Engineer: The target is a flavodoxin-like domain-containing protein from Methanobacterium.

Target sequence: MKSIVLYYSRTGKTAATAKVIADKLSSEIIEVKDIKGRKGFIGYIKAALDARGMKTTPIEPNTINIADYDTICLGTPVWAGKPAPAINTIIKNMEIRGKDIILFITLGGNNYKDALNSMSKEVEAEGGNVIKTIAVIKSGNKTEADIANEINKIDLNI

Starting minibinder: NKEERRAFKIRMYRRAFKKFLENQPDFGNNEEEIEYFTDLFVKLLESLDEDQLEYFIKDFKEEFMDDFDFF

Predicted complex (target, then binder):
Amino acid sequence: MKSIVLYYSRTGKTAATAKVIADKLSSEIIEVKDIKGRKGFIGYIKAALDARGMKTTPIEPNTINIADYDTICLGTPVWAGKPAPAINTIIKNMEIRGKDIILFITLGGNNYKDALNSMSKEVEAEGGNVIKTIAVIKSGNKTEADIANEINKIDLNI
Amino acid sequence: NKEERRAFKIRMYRRAFKKFLENQPDFGNNEEEIEYFTDLFVKLLESLDEDQLEYFIKDFKEEFMDDFDFF
């Protein structure tokens, strides 16, 4: 099995999670950036509203060839109960049909189910197969070491 | 009741956010923009359930508003 981790991170919590997952799977890892910048408090508010609407956003890199990977790990923070817009662009544009998908999210609160359900629905609409979901809750209170310890307990052998 | 407590919280958050914008160097004299972005902020808050609202405000305060202190 060959895998790749594609993730968006704003504050580093999703990035820390992605790195541990990639290490456990011996997978390639690529950070995807939101071109809109989303800077400052105004950018943050607009990004949260876009997330509420399940909107996409321009990303960099805007194309990633995933044809040779069997499993795609997709990671995002959760803003206002929804995934960040950058991951929606990946789901719609990166040709995930027929791939096994692992979803991982980070969020400050406890209520992860709406975001994972929304992401799973979008993945399945694009023909991907969600095989595992991971939520790192209360992430604002966790260090990178805390996150690594938490993820290392998860069985990623699928 | 829960609806009244929620409405009260959102009014308090609206007032605090508007004051925060008035104190920003780039916003301090643009009443129209202040009101516009305050309304966007409230629109976002009104779309959230109680758990989402609590953690959005916590995250927003930690990121941008060290002096956002009426909570």

Analyst: Every structure and binding effect we discuss is computed rather than measured.

Engineer: Does Phe27Tyr/Glu46Lys make this minibinder a weaker binder?

Analyst: No, it is predicted to be stronger, and becomes the parent sequence. The starting design has no reliable placement, whereas now the binder's loop residue Tyr27 rests against target Phe41 and Ile42. Binder Lys46, in helix 2, makes no lasting contact. An aromatic ring suits that greasy patch, but phenylalanine has one too, so contacts alone don't explain the gain.

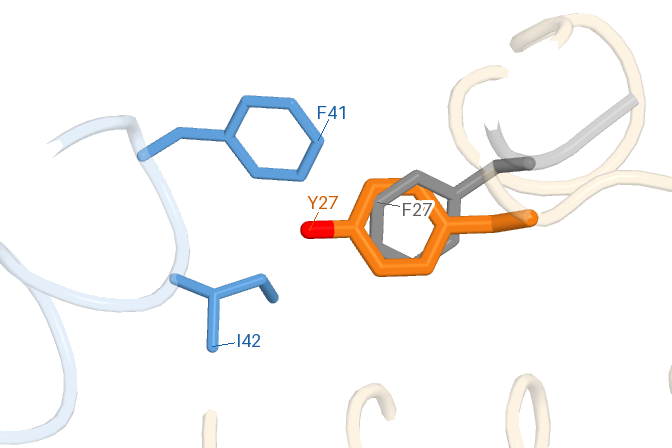
Phe27Tyr beside target Phe41 and Ile42, with the old side chain gray, the new one orange and target residues blue. Dashes in these pictures mark polar contacts in a single prediction; the text follows the consensus of the predictions, so the two can differ.

Engineer: Is the Asp51Glu/Phe56Trp variant a poorer binder than the parent sequence?

Analyst: No, the prediction is about equal, and neither swap is kept. In binder helix 3, Glu51 retains the aspartate's hydrogen bonds to the backbone of target Asn110 and Asn111 but loses its packing against Asn111. The larger Trp56 reaches beyond target Tyr44 to Ile45 and Ala48. A loss and a gain may cancel.

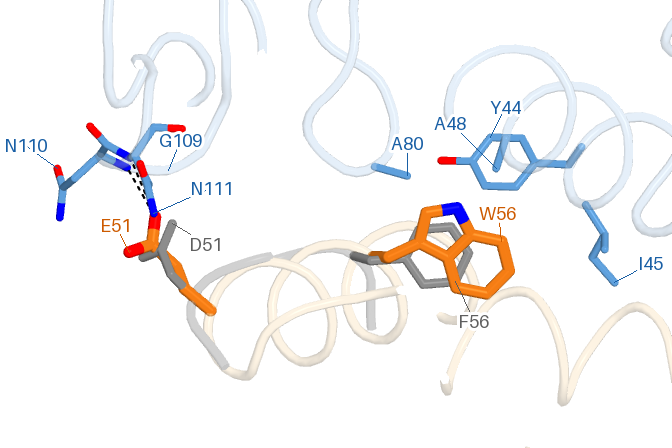
Asp51Glu/Phe56Trp with target Tyr44, Ile45, Ala48, Asn110 and Asn111.

Engineer: What happens to binding if we go with Phe37Ala/Phe41Tyr/Phe60His?

Analyst: Predicted binding gets much weaker, with no dependable docking. In the parent sequence, helix 2's Phe37 and Phe41 meet target Ile42 and Ile45 respectively, while helix 3's Phe60 covers target Phe41, Tyr44 and Ile45. Smaller or more polar replacements probably suit this hydrophobic surface poorly.

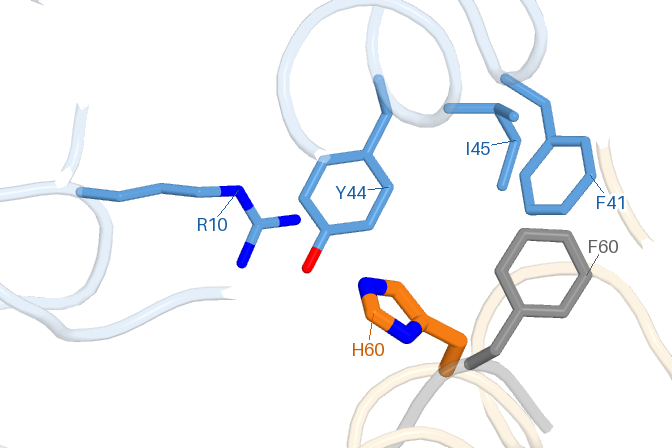
Phe60His near target Phe41, Tyr44 and Ile45.

Engineer: Does Phe41Ala/Ser47Gln weaken binding?

Analyst: Yes, greatly, in the prediction, and the complex becomes uncertain. Alanine removes the ring lying against target Ile45. Binder Ser47, ending helix 2, hydrogen-bonds to target Arg52 through both backbone and side chain, a geometry the longer glutamine may not reproduce. Either swap could be responsible.

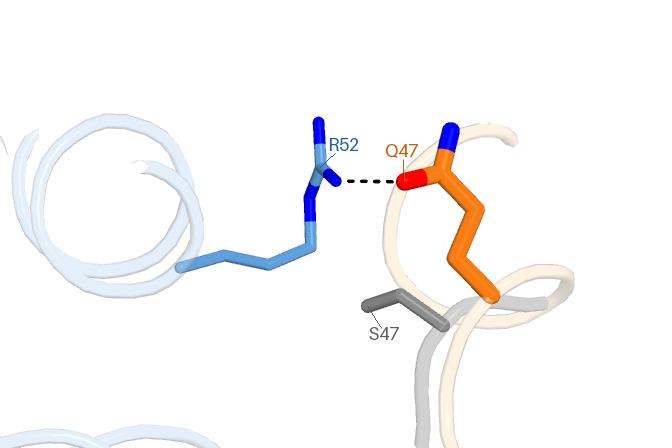
Ser47Gln beside target Arg52.

Engineer: Is Ser47Asp/Asp59Val a poorer binder than the parent sequence?

Analyst: Yes, it is predicted to be far poorer, with no settled position. Aspartate might seem a natural partner for target Arg52, but it may disturb serine's hydrogen bonds. Binder Asp59 only grazes target Tyr44, though a branched valine there could unsettle helix 3.

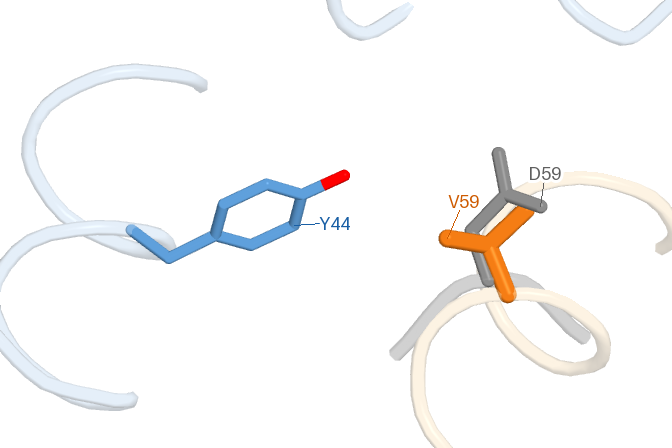
Asp59Val near target Tyr44, overlaid on the earlier design's pose.

Engineer: What happens with Phe17Tyr/Asp51Asn/Phe64Tyr?

Analyst: Computed binding falls sharply, and the placement is unreliable. Binder Phe17, in helix 1, sits against target Phe41 and Ile45, and binder Phe64, in helix 3, against target Gly40, Phe41 and Tyr44. Added hydroxyls may be awkward to bury there. Binder position 51 also loses its charge beside target Asn110 and Asn111, so the cause is unresolved.

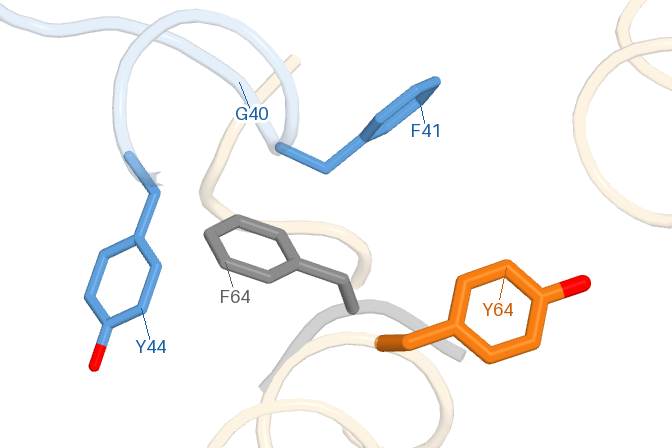
Phe64Tyr with target Gly40, Phe41 and Tyr44, overlaid on the earlier design's pose.

Engineer: Does Lys43Val/Asp49Ser make it a weaker binder?

Analyst: Yes, weaker by prediction. In helix 2, binder Lys43 leans on target Leu49, presumably through its long carbon chain, while valine hardly reaches it. In the following loop, Ser49 gives up the aspartate's hydrogen bond to target Asn111. Both replacements may simply be too short.

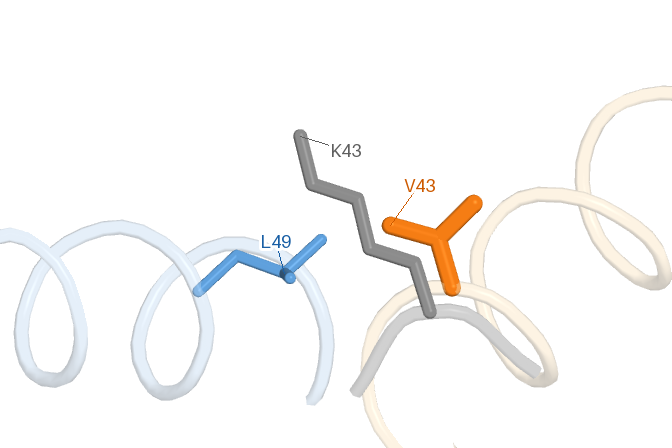
Lys43Val beside target Leu49.

Engineer: Is Tyr27Phe/Phe41Lys/Lys43Ser poorer than the parent sequence?

Analyst: Yes, it is expected to bind far worse, and no clear arrangement emerges. It restores the starting residue beside target Phe41 and Ile42, puts a charge where a ring met target Ile45, and shortens the side chain facing target Leu49. Each could plausibly erode the hydrophobic fit.

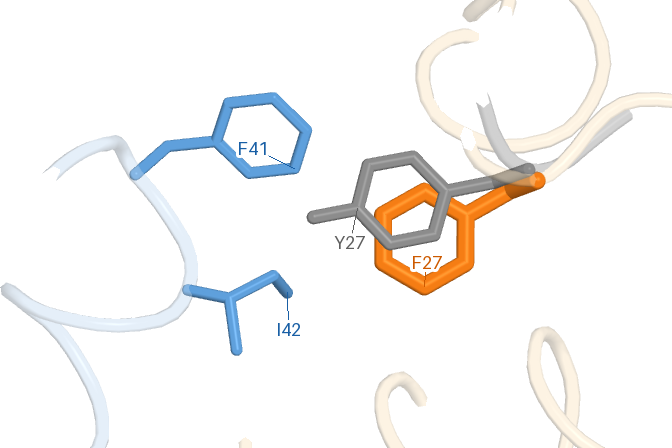
Tyr27Phe near target Phe41 and Ile42, overlaid on the earlier design's pose.

Engineer: What if we go with Leu21Glu/Ser47Asp/Phe60Thr?

Analyst: Predicted binding weakens, and the docking is again doubtful. Helix 1's Leu21, which touches target Phe41, becomes charged, and binder Phe60 loses the ring spanning target Phe41, Tyr44 and Ile45. Aspartate again replaces the serine at target Arg52, but these companions prevent judging it alone.

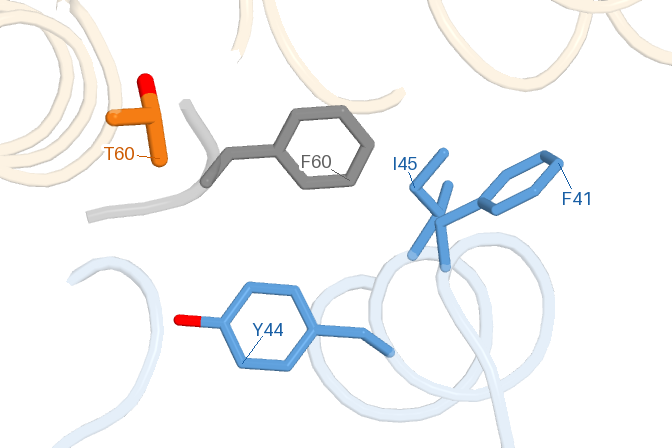
Phe60Thr with target Phe41, Tyr44 and Ile45, overlaid on the earlier design's pose.

Engineer: Does Phe37Tyr/Phe56Trp weaken binding?

Analyst: No, the prediction is stronger, and this becomes the parent sequence. Binder Tyr37 keeps the contact with target Ile42. Binder Trp56 extends from target Tyr44 to Ile45, Ala48 and Ala80, probably filling room beside those small alanines. Tryptophan brought no net gain alongside Asp51Glu, so it can't take sole credit.

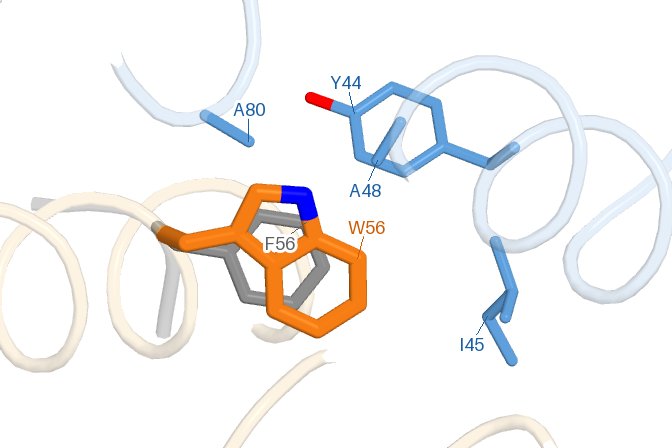
Phe56Trp among target Tyr44, Ile45, Ala48 and Ala80.

Engineer: Is Leu48Met/Asp51Glu a poorer binder than this parent sequence?

Analyst: Yes, far poorer as modelled, without a trustworthy placement. The binder's loop residue Leu48 lies against target Arg52 and Ala80, and its Asp51 against target Asn111. Both swaps are conservative, and Asp51Glu was tolerated in an earlier pairing, so the contacts offer no clear explanation.

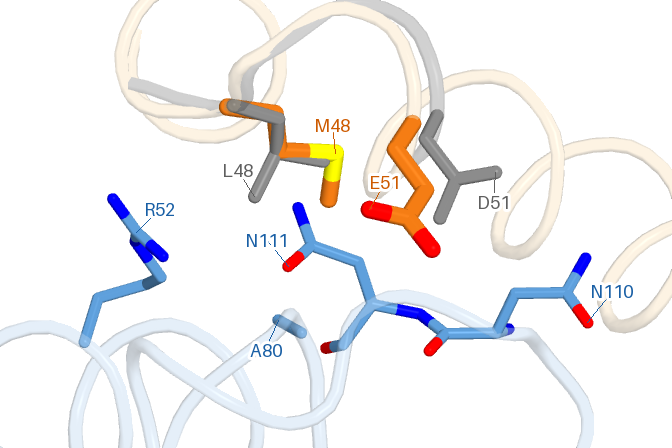
Leu48Met/Asp51Glu near target Arg52, Ala80, Asn110 and Asn111, overlaid on the earlier design's pose.

Engineer: What happens to binding with Phe17Leu/Leu40Asn/Lys43Arg?

Analyst: It is predicted to drop steeply, leaving the binder's position uncertain. Leucine offers less surface to target Phe41 and Ile45, and polar asparagine replaces helix 2's Leu40 against target Leu49. Binder Lys43 only brushes Leu49 in this parent sequence, so the lost hydrophobic surface seems the likelier cause.

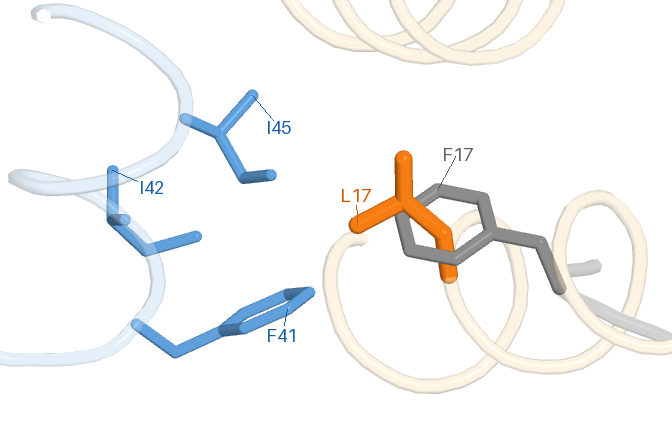
Phe17Leu beside target Phe41, Ile42 and Ile45.

Engineer: Does Asn23Thr/Tyr55Glu/Asp59Glu make it weaker?

Analyst: No, stronger by prediction, and all three swaps are carried forward. In helix 3, Glu55 keeps tyrosine's contact with target Gly108 and Gly109 and adds a hydrogen bond to the Gly109 backbone. Glycine loops expose their backbone, which may suit a carboxylate. Binder Glu59 skims target Tyr44 and now Gly108, while position 23 in helix 1 still has no steady partner. Binder Asp49 loses its hydrogen bond to target Asn111, so that bond appears dispensable.

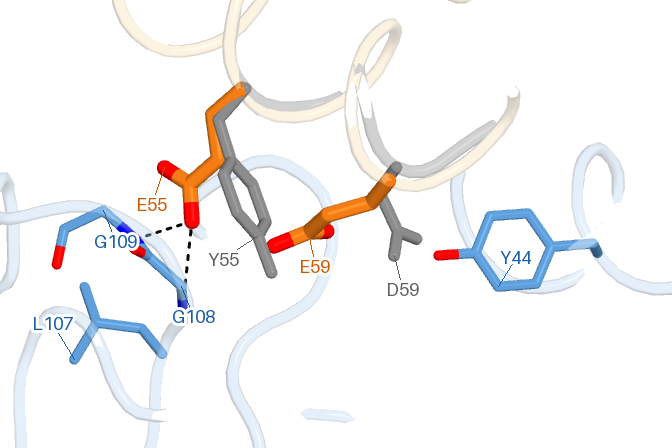
Tyr55Glu/Asp59Glu with target Tyr44, Leu107, Gly108 and Gly109.

Engineer: Is Phe41Trp/Leu44Val poorer than the parent sequence?

Analyst: Yes, predicted binding is far poorer, and the docking loses definition. Tryptophan may crowd target Ile45, while valine may fall short of target Ala48 and Leu49, which helix 2's Leu44 reaches. Both are hydrophobic, suggesting that shape matters too.

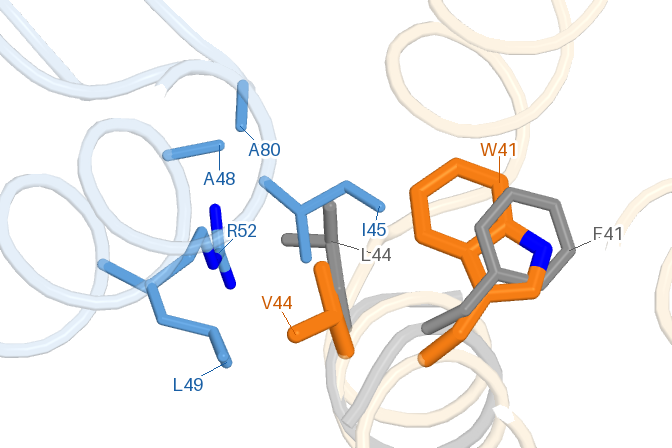
Phe41Trp/Leu44Val near target Ile45, Ala48 and Leu49, overlaid on the earlier design's pose.

Engineer: What happens if we go with Leu48Met/Glu62Ala?

Analyst: Predicted binding improves, giving a new parent sequence. Binder Met48 meets target Arg52 and Ala80 just as leucine did, and position 62 has no stable contact before or after. Alanine might steady helix 3, but the contacts don't explain the gain. Leu48Met fared badly with Asp51Glu, so context evidently matters.

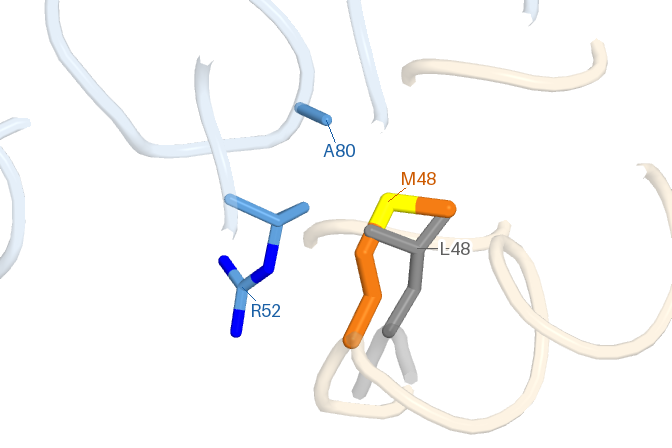
Leu48Met beside target Arg52 and Ala80.

Engineer: Does Phe64Tyr/Phe68His/Phe70Leu weaken binding?

Analyst: Yes, it is computed to be weaker. Binder Tyr64 keeps its contacts with target Gly40, Phe41 and Tyr44 and adds a hydrogen bond to target Arg10. Binder Glu55 also gains a hydrogen bond to the backbone of target Asn111, and binder Glu59 settles against target Gly108. Positions 68 and 70, in the binder's tail, have no consistent target contact either way. The added contacts don't account for the decline.

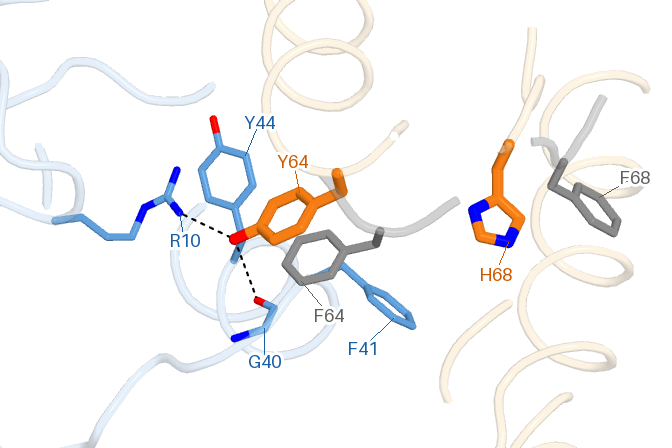
Phe64Tyr/Phe68His with target Arg10, Gly40, Phe41 and Tyr44.

Engineer: Is Phe64Tyr/Phe68His poorer than the parent sequence?

Analyst: Yes, poorer in the prediction, so the decline doesn't require Phe70Leu. Binder Tyr64 has the same target neighbours as phenylalanine, without the Arg10 bond, and His68 has no steady partner. The hydroxyl may be costly to bury, or Phe68 may support the binder's own fold.

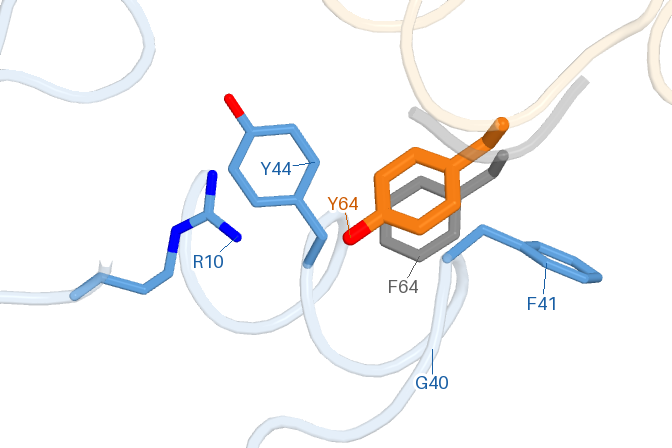
Phe64Tyr among target Arg10, Gly40, Phe41 and Tyr44.

Engineer: Which design is best overall?

Analyst: The one carrying Asn23Thr/Phe27Tyr/Phe37Tyr/Glu46Lys/Leu48Met/Tyr55Glu/Phe56Trp/Asp59Glu/Glu62Ala. It is predicted to bind far better than the start, with a confidently modelled interface.

Its sequence: NKEERRAFKIRMYRRAFKKFLETQPDYGNNEEEIEYYTDLFVKLLKSMDEDQLEEWIKEFKAEFMDDFDFF

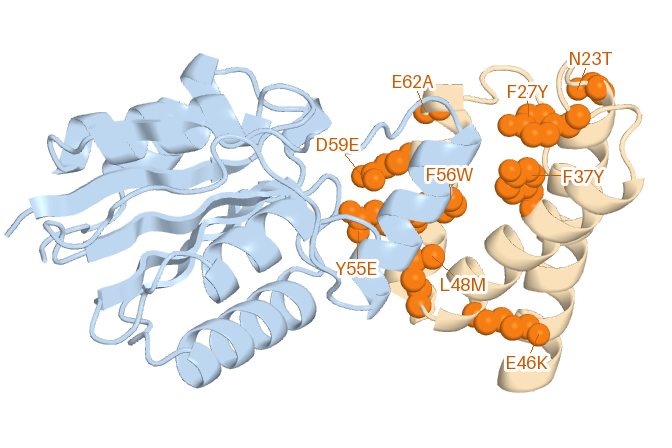
The final complex, with the target pale blue, the binder pale orange and side chains that differ from the start as orange spheres.

Engineer: What does this target want from a binder?

Analyst: The predictions favor a close hydrophobic fit around the target helix running from Phe41 to Arg52. Binder Phe17, Phe20, Leu21, Tyr27, Phe60 and Phe64 surround target Phe41. Binder Tyr37 and Phe41 meet its isoleucines, Leu40, Leu44 and the long Lys43 cover target Leu49, and bulky Trp56 and flexible Met48 reach target Ala80.

Around that core, they favor well-placed polar groups: a small serine at binder position 47 for target Arg52, Gln52 for target Arg52 and Asp114, Glu55 for the target's Gly109 backbone, and Glu63 for a salt bridge with target Arg10.

They disfavor designs that shrink the core side chains or put charges among them, and those replacing binder Phe17, Phe41, Ser47, Phe60 or Phe64. Since swaps always came in groups, these are patterns rather than verdicts on single residues.